The target is the DUF7226 domain-containing protein from a Myxococcales bacterium.

Target sequence: MQTLDVPQANDLDTVRAVVHAAWRGAGNLDAIADFTGFSRRHTHYRAHAARILGLLRVEEDEVFLTPLGERLVGTDPHTDKERMVLGQAVEQSPVMQVLAPDLLGREPPSIDDLAERLFQECKLSTTTARRRANGLLAWRRRVLGHALKGWPEPAPAEPAKPKTKGEQLSLF

Starting binder sequence: SSEKEKAIMAQFKKEVALAIADIFAPPGVEVDPDKPVDFSKLDYEGAEPEDYESLPPALAWLVEKYGKKLQ

A model of the two together, with the target as the first chain:
Amino acid sequence: MQTLDVPQANDLDTVRAVVHAAWRGAGNLDAIADFTGFSRRHTHYRAHAARILGLLRVEEDEVFLTPLGERLVGTDPHTDKERMVLGQAVEQSPVMQVLAPDLLGREPPSIDDLAERLFQECKLSTTTARRRANGLLAWRRRVLGHALKGWPEPAPAEPAKPKTKGEQLSLF
Amino acid sequence: SSEKEKAIMAQFKKEVALAIADIFAPPGVEVDPDKPVDFSKLDYEGAEPEDYESLPPALAWLVEKYGKKLQ
Repeated sequence: MQTLDVPQANDLDTVRAVVHAAWRGAGNLDAIADFTGFSRRHTHYRAHAARILGLLRVEEDEVFLTPLGERLVGTDPHTDKERMVLGQAVEQSPVMQVLAPDLLGREPPSIDDLAERLFQECKLSTTTARRRANGLLAWRRRVLGHALKGWPEPAPAEPAKPKTKGEQLSLF
Repeated sequence: SSEKEKAIMAQFKKEVALAIADIFAPPGVEVDPDKPVDFSKLDYEGAEPEDYESLPPALAWLVEKYGKKLQ
């Protein structure tokens, strides 16, 4: 069940664009796709991420702006005010509290640690878990922005290693 | 060893197939890493650079090259 709860949109600017479309009156995913110009698949991923962050409610393709989503689009992009709202969205998200409660802390989780948590929490391949972990680290960079100056950086990922239940193989 | 090489190649092919499925599965479709990928269920339209982010370059190239051929 939790595999479908993992965010699949890496770029919060595109998630914001979906929330903005809803604020402009797009009331379903097709209207959002028309407004943004995003593909159907990416519109769904980005709306799902907005739902996880509490920026939208999504009910059988119908889309509703939340108070937090309204606060977000009321800020100017890439400002401290926007980053504060995005940070609140991450911190209040129940899904994010399960997957990465330390995402916005001064000591970042490594990509290997995030990928391992995702692998343990969800039915994902190791490659997919790393893709999702990189997406969460992209969220961290976007939310913290200027505040990252002088902060430790996450350790770079090791080359992908296959994992299956009861088996682990080295690729190199 | 030939047996080690065969196992490495098989696992690599599995990882390529799973990466393709992860990228192109329609929303709401769960990709089970323990099951064969059904490429006929994938949605290849609207590919964006974001689809290939966070993949090793060789894998990203193979996913892009072979993803559309499997449709």

All the structures here are modelled, and whether a mutation strengthens, weakens or preserves binding is likewise a computed judgement, not a laboratory measurement.

The starting binder is the first current lead, and the first step changes it at three places: E15T, D34K and E48T. Glu15, on the binder's first helix, sits lightly against the target's Thr127. Asp34, in the long loop, comes near the target's Lys123. Glu48, later in that loop, rests on the target's His42 and forms a salt bridge with its Arg46. Predicted affinity after E15T, D34K and E48T stands far below that of the current lead, which stays in place. The variant has no reliable modelled pose, so its new contacts cannot be read. A likely factor is charge: the mutations remove acids, and D34K puts a positive side chain near a lysine. The step cannot say which mutation matters most.

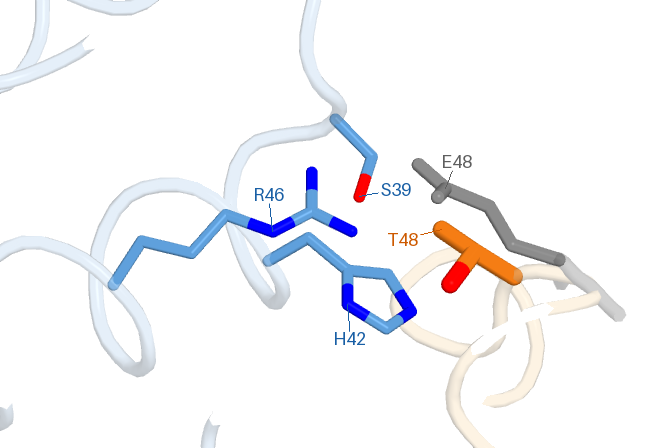
E48T, with the old side chain in gray, the new one in orange and the target's Ser39, His42 and Arg46 in blue; the variant is laid onto the earlier design's pose. Each close-up shows one of several predicted models, with close polar atoms joined by dashes; the text follows the consensus of the predictions, so the two can differ.

The next step combines F12N, E15G and E48H. Phe12, on the first helix, has no lasting contact with the target. Glu15 and Glu48 have the roles just described, beside Thr127 and against His42 and Arg46. Against the target, the F12N, E15G, E48H variant is predicted to perform much worse than the current lead, so it is set aside. Again the model settles on no trustworthy pose. Losing the negative charge that faces Arg46 may contribute, since histidine is a poor stand-in for glutamate in a salt bridge, but the mutations are not separated.

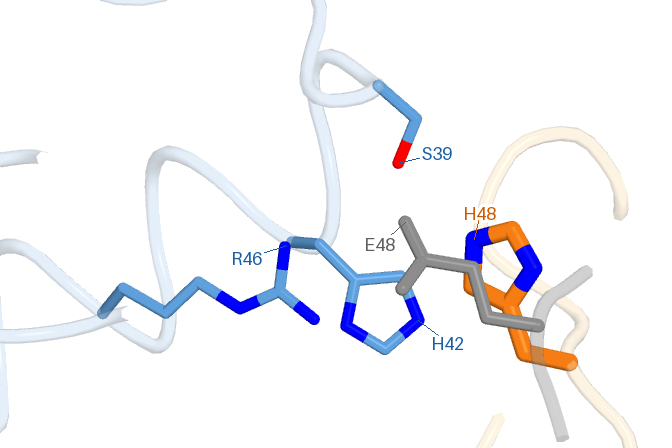
E48H beside the target's Ser39, His42 and Arg46, with the variant laid onto the earlier design's pose.

Now come L18M, E50D and D51L. Leu18, on the first helix, packs against the target's Ser125. Glu50, at the start of the second helix, packs on Asn10, hydrogen-bonds to that residue's backbone and pairs with Arg46. Its neighbor Asp51 forms a salt bridge with Arg41 and a hydrogen bond to His42, while its backbone bonds to Arg131. Against the current lead, L18M, E50D and D51L are predicted to leave the binder far poorer, and the lead is unchanged. No dependable pose emerges to show new contacts. D51L plausibly hurts, because leucine has no charge to offer Arg41, though the blame could be shared.

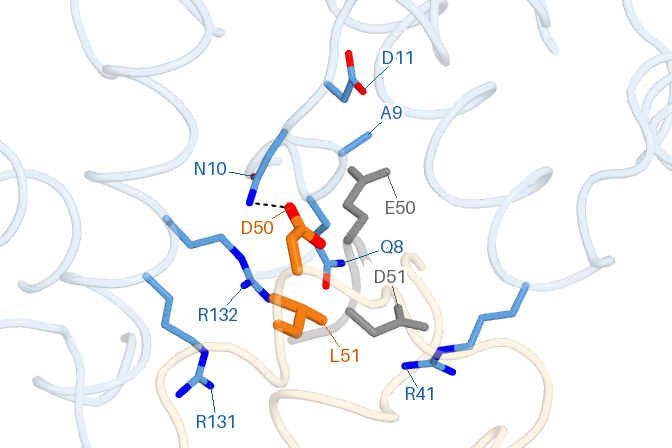
E50D and D51L near the target's Asn10, Arg41 and Arg131.

The following step brings Q11E, G46Q and P57E. Gln11, on the first helix, and Pro57, on the second, have no steady contact with the target. Gly46, in the loop, only grazes Ser39, Arg41 and His42. Predicted affinity after Q11E, G46Q and P57E stands far above that of the current lead, and all three mutations are carried forward. Gln46 now packs on the target's Arg40 and its side chain hydrogen-bonds to that residue's backbone, while its own backbone bonds to Ser39. Glu11 and Glu57 still touch nothing steadily. The pose shifts as well: binder Asp34 gains a salt bridge with Lys123, and Glu48 a hydrogen bond to the backbone of Ser39, while Glu50 lets go of Asn10. A polar side chain that glycine lacks may help at 46, but the gain belongs to the set.

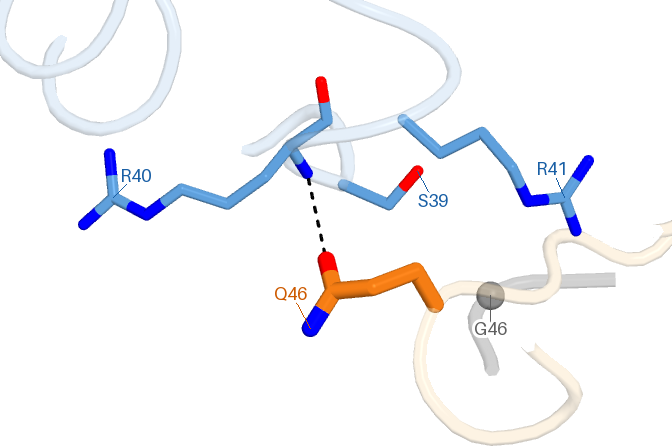
G46Q beside the target's Ser39, Arg40 and Arg41.

On this new lead, the next step tries Q46V, A47G and D51T. Gln46 has the contacts just gained, Ala47 beside it brushes Arg41, and Asp51 pairs with Arg41 while bonding to and packing on His42. Against the target, the Q46V, A47G, D51T variant is predicted to perform worse than the current lead, and is not kept. Val46 makes no steady contact, Gly47 lies near Ser39, and Thr51 keeps its hydrogen bond to His42 but not the salt bridge. The pose moves, and new bonds from Glu15 to Thr127 and from the backbones of Phe24 and Ala25 to Arg41 do not make up the difference. Valine cannot hydrogen-bond through its side chain and threonine carries no charge, so either could contribute.

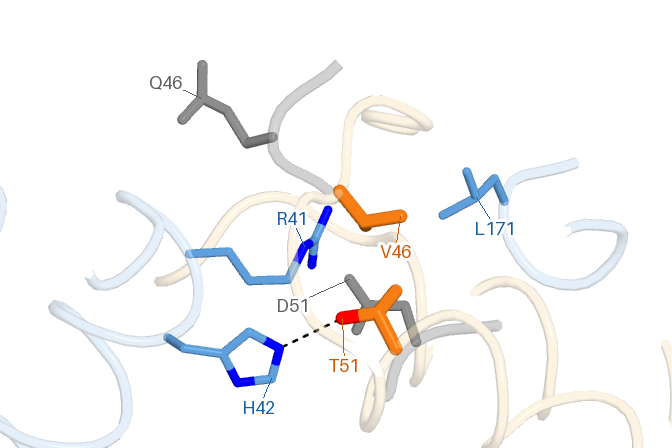
Q46V and D51T near the target's Arg41, His42 and Leu171, with the old binder laid onto the new pose.

A single mutation follows, F24Y. Phe24, near the end of the first helix, lies only lightly against the target's Arg41. Against the current lead, F24Y is predicted to leave a poorer binder, and phenylalanine stays. Tyr24 touches Arg41 no more firmly, but the pose shifts around it. Ala25 and Asp51 gain backbone hydrogen bonds to Arg41 and Arg131, and Pro27 packs on Tyr45; in exchange, Ile23 loses its packing on Arg131, and Gln46 its bonds to Ser39 and Arg40. The contacts at position 24 itself do not explain the drop; the losses elsewhere may.

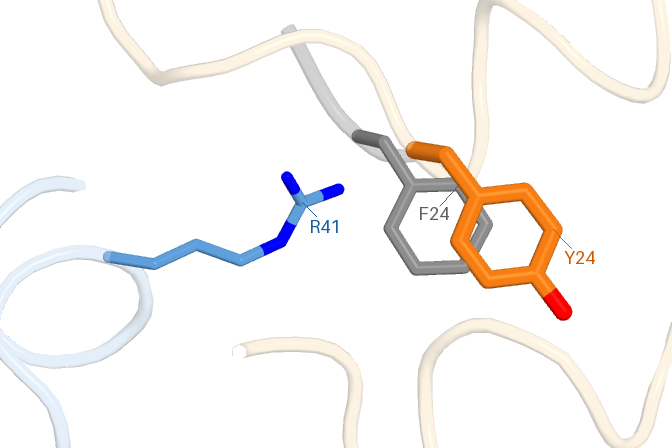
F24Y beside the target's Arg41.

Next are E15G, A19S and A25P. Glu15 lies near Ser125, Thr126 and Thr127, and Ala19, one turn further along the helix, is close to Thr127. Ala25, just past the helix, uses its backbone to hydrogen-bond to Tyr45. Predicted affinity after E15G, A19S and A25P stands far below that of the current lead, so none is adopted. The model gives no pose firm enough to interpret. Proline's rigid ring may disturb a stretch whose backbone does the bonding, but that remains a guess among three mutations.

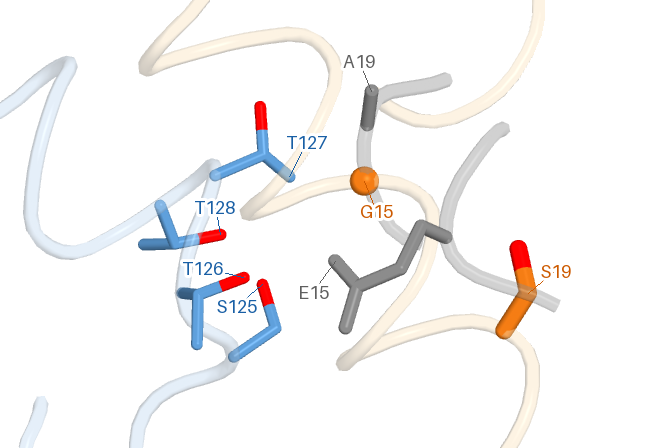
A19S and E15G near the target's Ser125, Thr126, Thr127 and Thr128, with the variant laid onto the earlier design's pose.

The next trio is P27H, E48H and W61Q. Pro27, in the loop, packs on the target's Arg41 and His44. Glu48 hydrogen-bonds to Ser39, packs on it and His42, and pairs with Arg46. Trp61, on the second helix, covers Thr127, Arg130 and Gly166. Against the target, the P27H, E48H, W61Q variant is predicted to perform much worse than the current lead, which remains. There is no confident placement from which to read replacements. One plausible cost is the broad aromatic surface of Trp61, which glutamine cannot match, but the step does not isolate it.

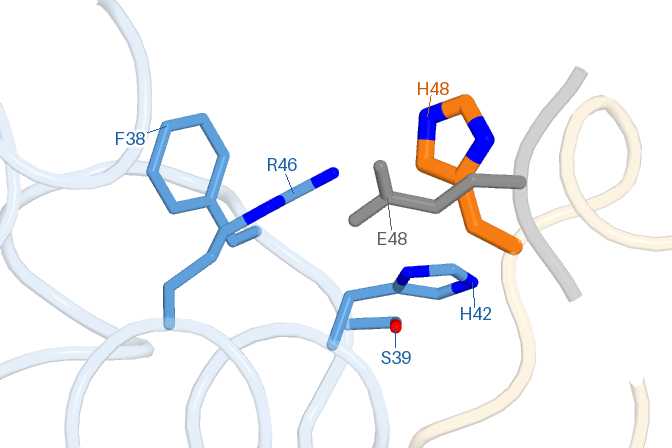
E48H near the target's Phe38, Ser39, His42 and Arg46, with the variant laid onto the earlier design's pose.

Position 25 returns, alone this time, with A25R. Ala25 offers the target little beyond its backbone bond to Tyr45. Against the current lead, A25R is predicted to leave a better binder, and it is carried forward. Arg25 keeps the backbone bond and adds a hydrogen bond to the target's Gln8. Elsewhere, Glu15 bonds to Thr127, the backbone of Asp43 bonds to Arg41, and Gln46 packs on Arg41. The long polar side chain probably helps by reaching Gln8, even though it brings a positive charge close to the target's Arg132.

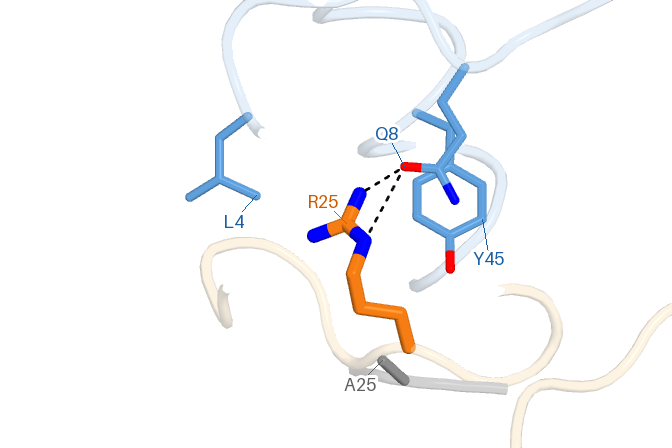
A25R near the target's Leu4, Gln8 and Tyr45.

With arginine in place at 25, the next step is S54H. Ser54, on the second helix, is in slight contact with the target's Arg131. Predicted affinity after S54H stands below that of the current lead, so serine stays. His54 finds no steady partner, and Glu15 loses its hydrogen bond to Thr127. These small changes do not clearly explain the result.

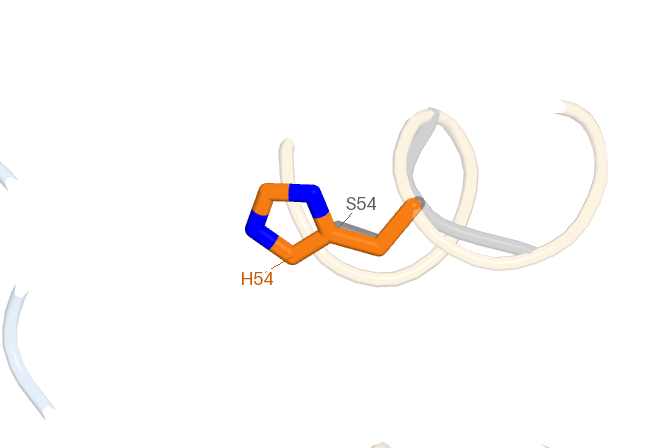
S54H, with the old binder laid onto the new pose and no target residue close enough to be drawn.

P33L comes next. Pro33, in the loop, packs on the target's Lys123, Leu124 and Ser125. Against the target, the P33L variant is predicted to perform much worse than the current lead, and proline is retained. Leu33 packs on the same residues, so the local picture hardly changes. What disappears is the salt bridge between binder Asp32 and Lys123, along with Gln46's packing on Arg41. Losing that charge pair may account for part of the fall.

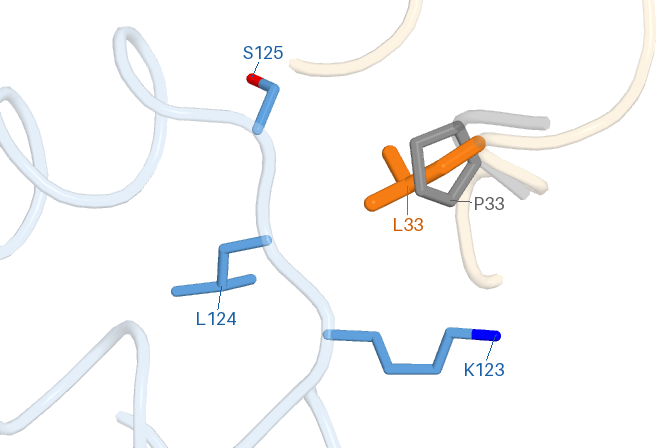
P33L against the target's Lys123, Leu124 and Ser125, with the old binder laid onto the new pose.

Attention moves to I23N. Ile23, on the first helix, packs on the target's Arg131, and its backbone bonds to Arg41. Against the current lead, I23N is predicted to leave a poorer binder, and isoleucine stays. Asn23 keeps both contacts and even adds a hydrogen bond to Arg131, with Ala19 and Ser54 also forming new bonds to that arginine. More hydrogen bonds, then, do not guarantee a better prediction. Giving up a greasy side chain for a polar one may cost more than the added bond returns.

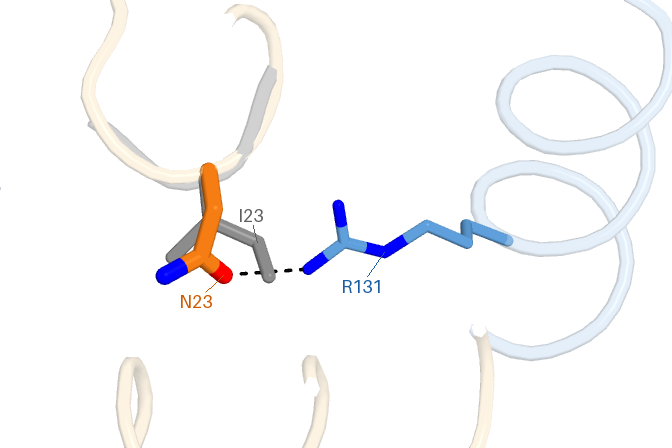
I23N beside the target's Arg131.

A7E tests a position near the start of the first helix, where Ala7 has no steady contact with the target. Predicted affinity after A7E stands about level with that of the current lead, and the mutation is not carried forward. Glu7 also touches nothing steadily. Binder Lys65 gains a hydrogen bond to Thr126 and packs on Phe172, yet the prediction barely registers it. A surface site away from the target can plausibly tolerate such a change.

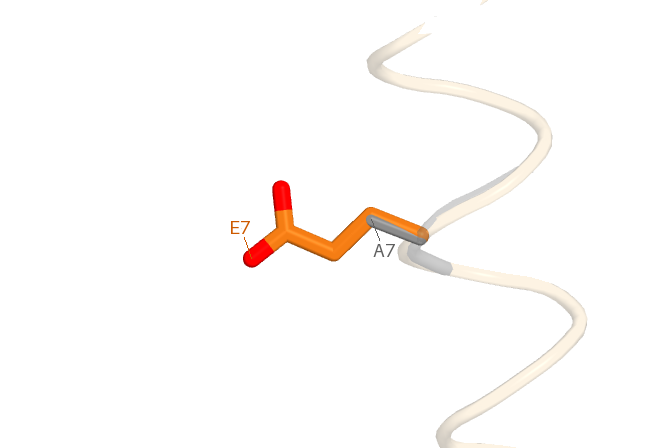
A7E, with the old binder laid onto the new pose and no target residue close enough to be drawn.

The next mutation is G28F. Gly28, in the loop, passes close to the target's Leu4. Against the target, the G28F variant is predicted to perform much worse than the current lead, so glycine remains. Phe28 does find surface, packing on the target's His44 and His48, but the pose shifts. Asp43 loses its packing on Arg41, and Gln46 and Glu48 lose hydrogen bonds to Ser39. The likely problem is bulk: a large ring where there was no side chain may push the neighboring loop out of place.

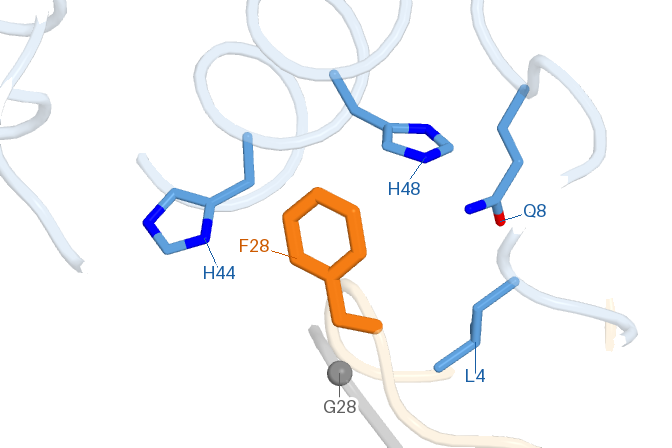
G28F near the target's Leu4, Gln8, His44 and His48.

D43S follows. Asp43, in the loop, packs on the target's Arg41, forms a salt bridge with it and adds a backbone hydrogen bond. Against the current lead, D43S is predicted to leave a poorer binder, and aspartate stays. Ser43 retains only the backbone bond. Gln46 gains a bond to the backbone of Arg41, but Glu15 loses Thr127 and the backbone of Arg25 loses Tyr45. The simplest reading is that uncharged serine cannot replace the salt bridge.

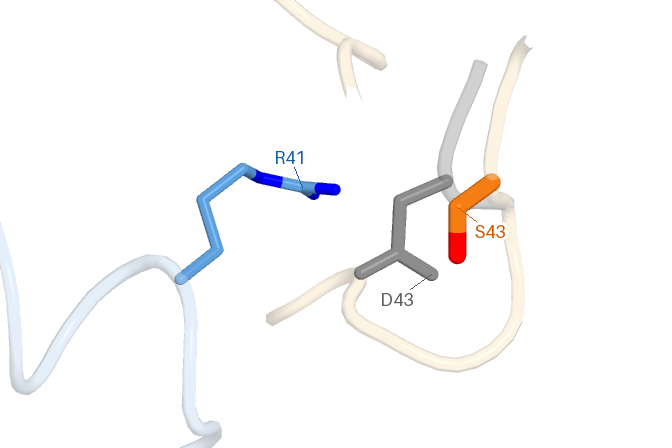
D43S beside the target's Arg41, with the old binder laid onto the new pose.

Three mutations on the second helix are then made together: D51E, S54A and E57A. Asp51 pairs with Arg41 and both bonds to and packs on His42, Ser54 is barely in reach of Arg131, and Glu57 has no steady contact. Predicted affinity after D51E, S54A and E57A stands far below that of the current lead, and all three are dropped. Glu51 keeps the salt bridge and the hydrogen bond, while Ala54 and Ala57 touch nothing steadily. The pose shifts, though, costing Gln46 its bonds to Ser39 and Arg40, and Glu30 its packing on Thr3. The longer acid at 51 may force that shift, but the other mutations cannot be ruled out.

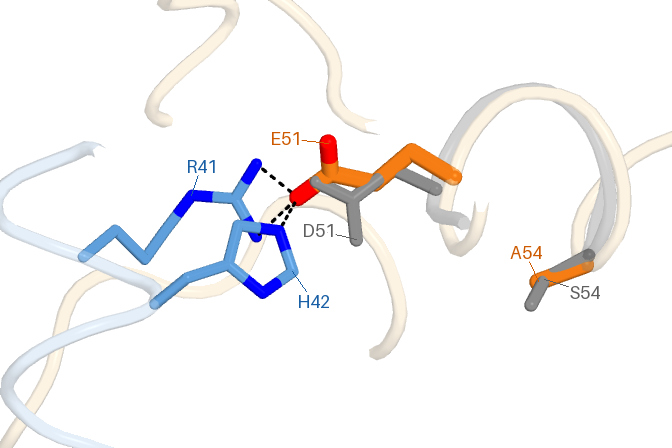
D51E and S54A near the target's Arg41 and His42, with the old binder laid onto the new pose.

L18E revisits the first helix, where Leu18 packs on the target's Ser125. Against the target, the L18E variant is predicted to perform much worse than the current lead, and leucine is kept. Glu18 still packs on Ser125, but hydrogen bonds from Glu15 to Thr127 and from Arg25 to Gln8 vanish, as does the salt bridge from Asp32 to Lys123. A charged side chain with no opposite charge to pair with is probably a poor exchange for a greasy one here.

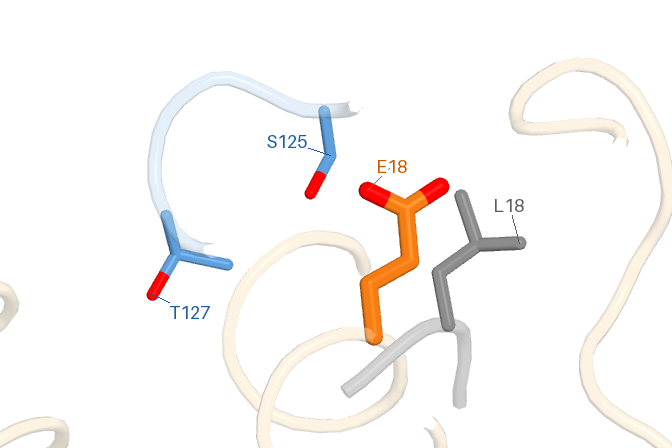
L18E near the target's Ser125 and Thr127.

A47E places an acid in the loop, where Ala47 only skims the target's Ser39 and Arg41. Against the current lead, A47E is predicted to leave a far poorer binder, and alanine stays. Glu47 packs on and hydrogen-bonds to both Ser39 and His42, but the pose shifts. Gln46 gains a bond to Arg41, whereas Asp43 loses its backbone bond and packing there, and the backbone of Arg25 loses Tyr45. The larger side chain seems to win its own contacts at its neighbors' expense.

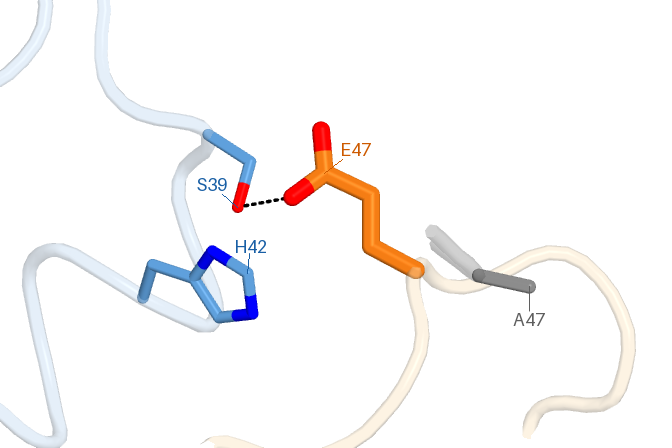
A47E beside the target's Ser39 and His42, with the old binder laid onto the new pose.

The overall best is therefore the lead formed by Q11E, G46Q and P57E and then A25R, predicted to bind far better than the starting design.

Final binder sequence: SSEKEKAIMAEFKKEVALAIADIFRPPGVEVDPDKPVDFSKLDYEQAEPEDYESLPEALAWLVEKYGKKLQ

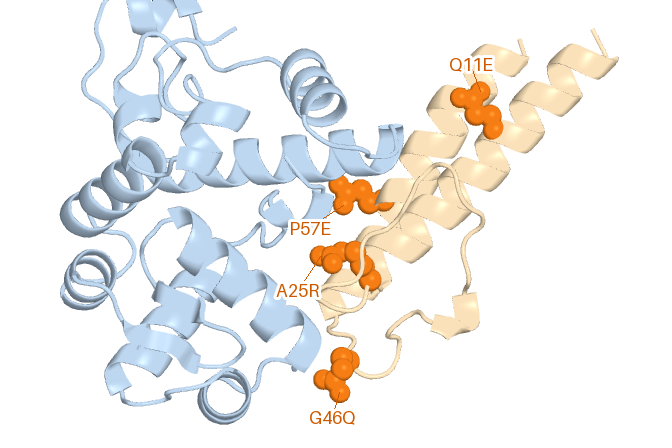
The whole final complex, with the target in pale blue, the binder in pale orange and the side chains that differ from the start as orange spheres.

Taken together, the predictions favor a binder that meets this basic surface with well-placed acids. Asp43 is the clearest case, since serine alone weakens the prediction. Asp51 also faces Arg41, and leucine, threonine and glutamate there all accompany losses, though always alongside other mutations. Glu48 opposite Arg46 carries the same caution. Asp22, Asp32 and Asp34 pair with Arg131 and Arg132 or with Lys123; of these only Asp34 is varied, and only within a group.

Acid is not welcome everywhere, however. Positions 18 and 23 favor greasy side chains, and position 47 favors a small one over glutamate. Position 28 favors glycine over a bulky ring, and position 33 favors proline over leucine. Position 25 rewards a long polar side chain that reaches Gln8, while position 46 seems to suit glutamine, although its arrival and its replacement by valine both come in company. Trp61 looks worth keeping for its broad packing, on similarly shared evidence.

The broader lesson is to judge a mutation by the whole interface. Asn23, Phe28 and Glu47 all gain contacts of their own, yet each is predicted to make the binder worse. What the predictions favor avoiding is bulk or misplaced charge that disturbs the loop around Arg41 and Ser39.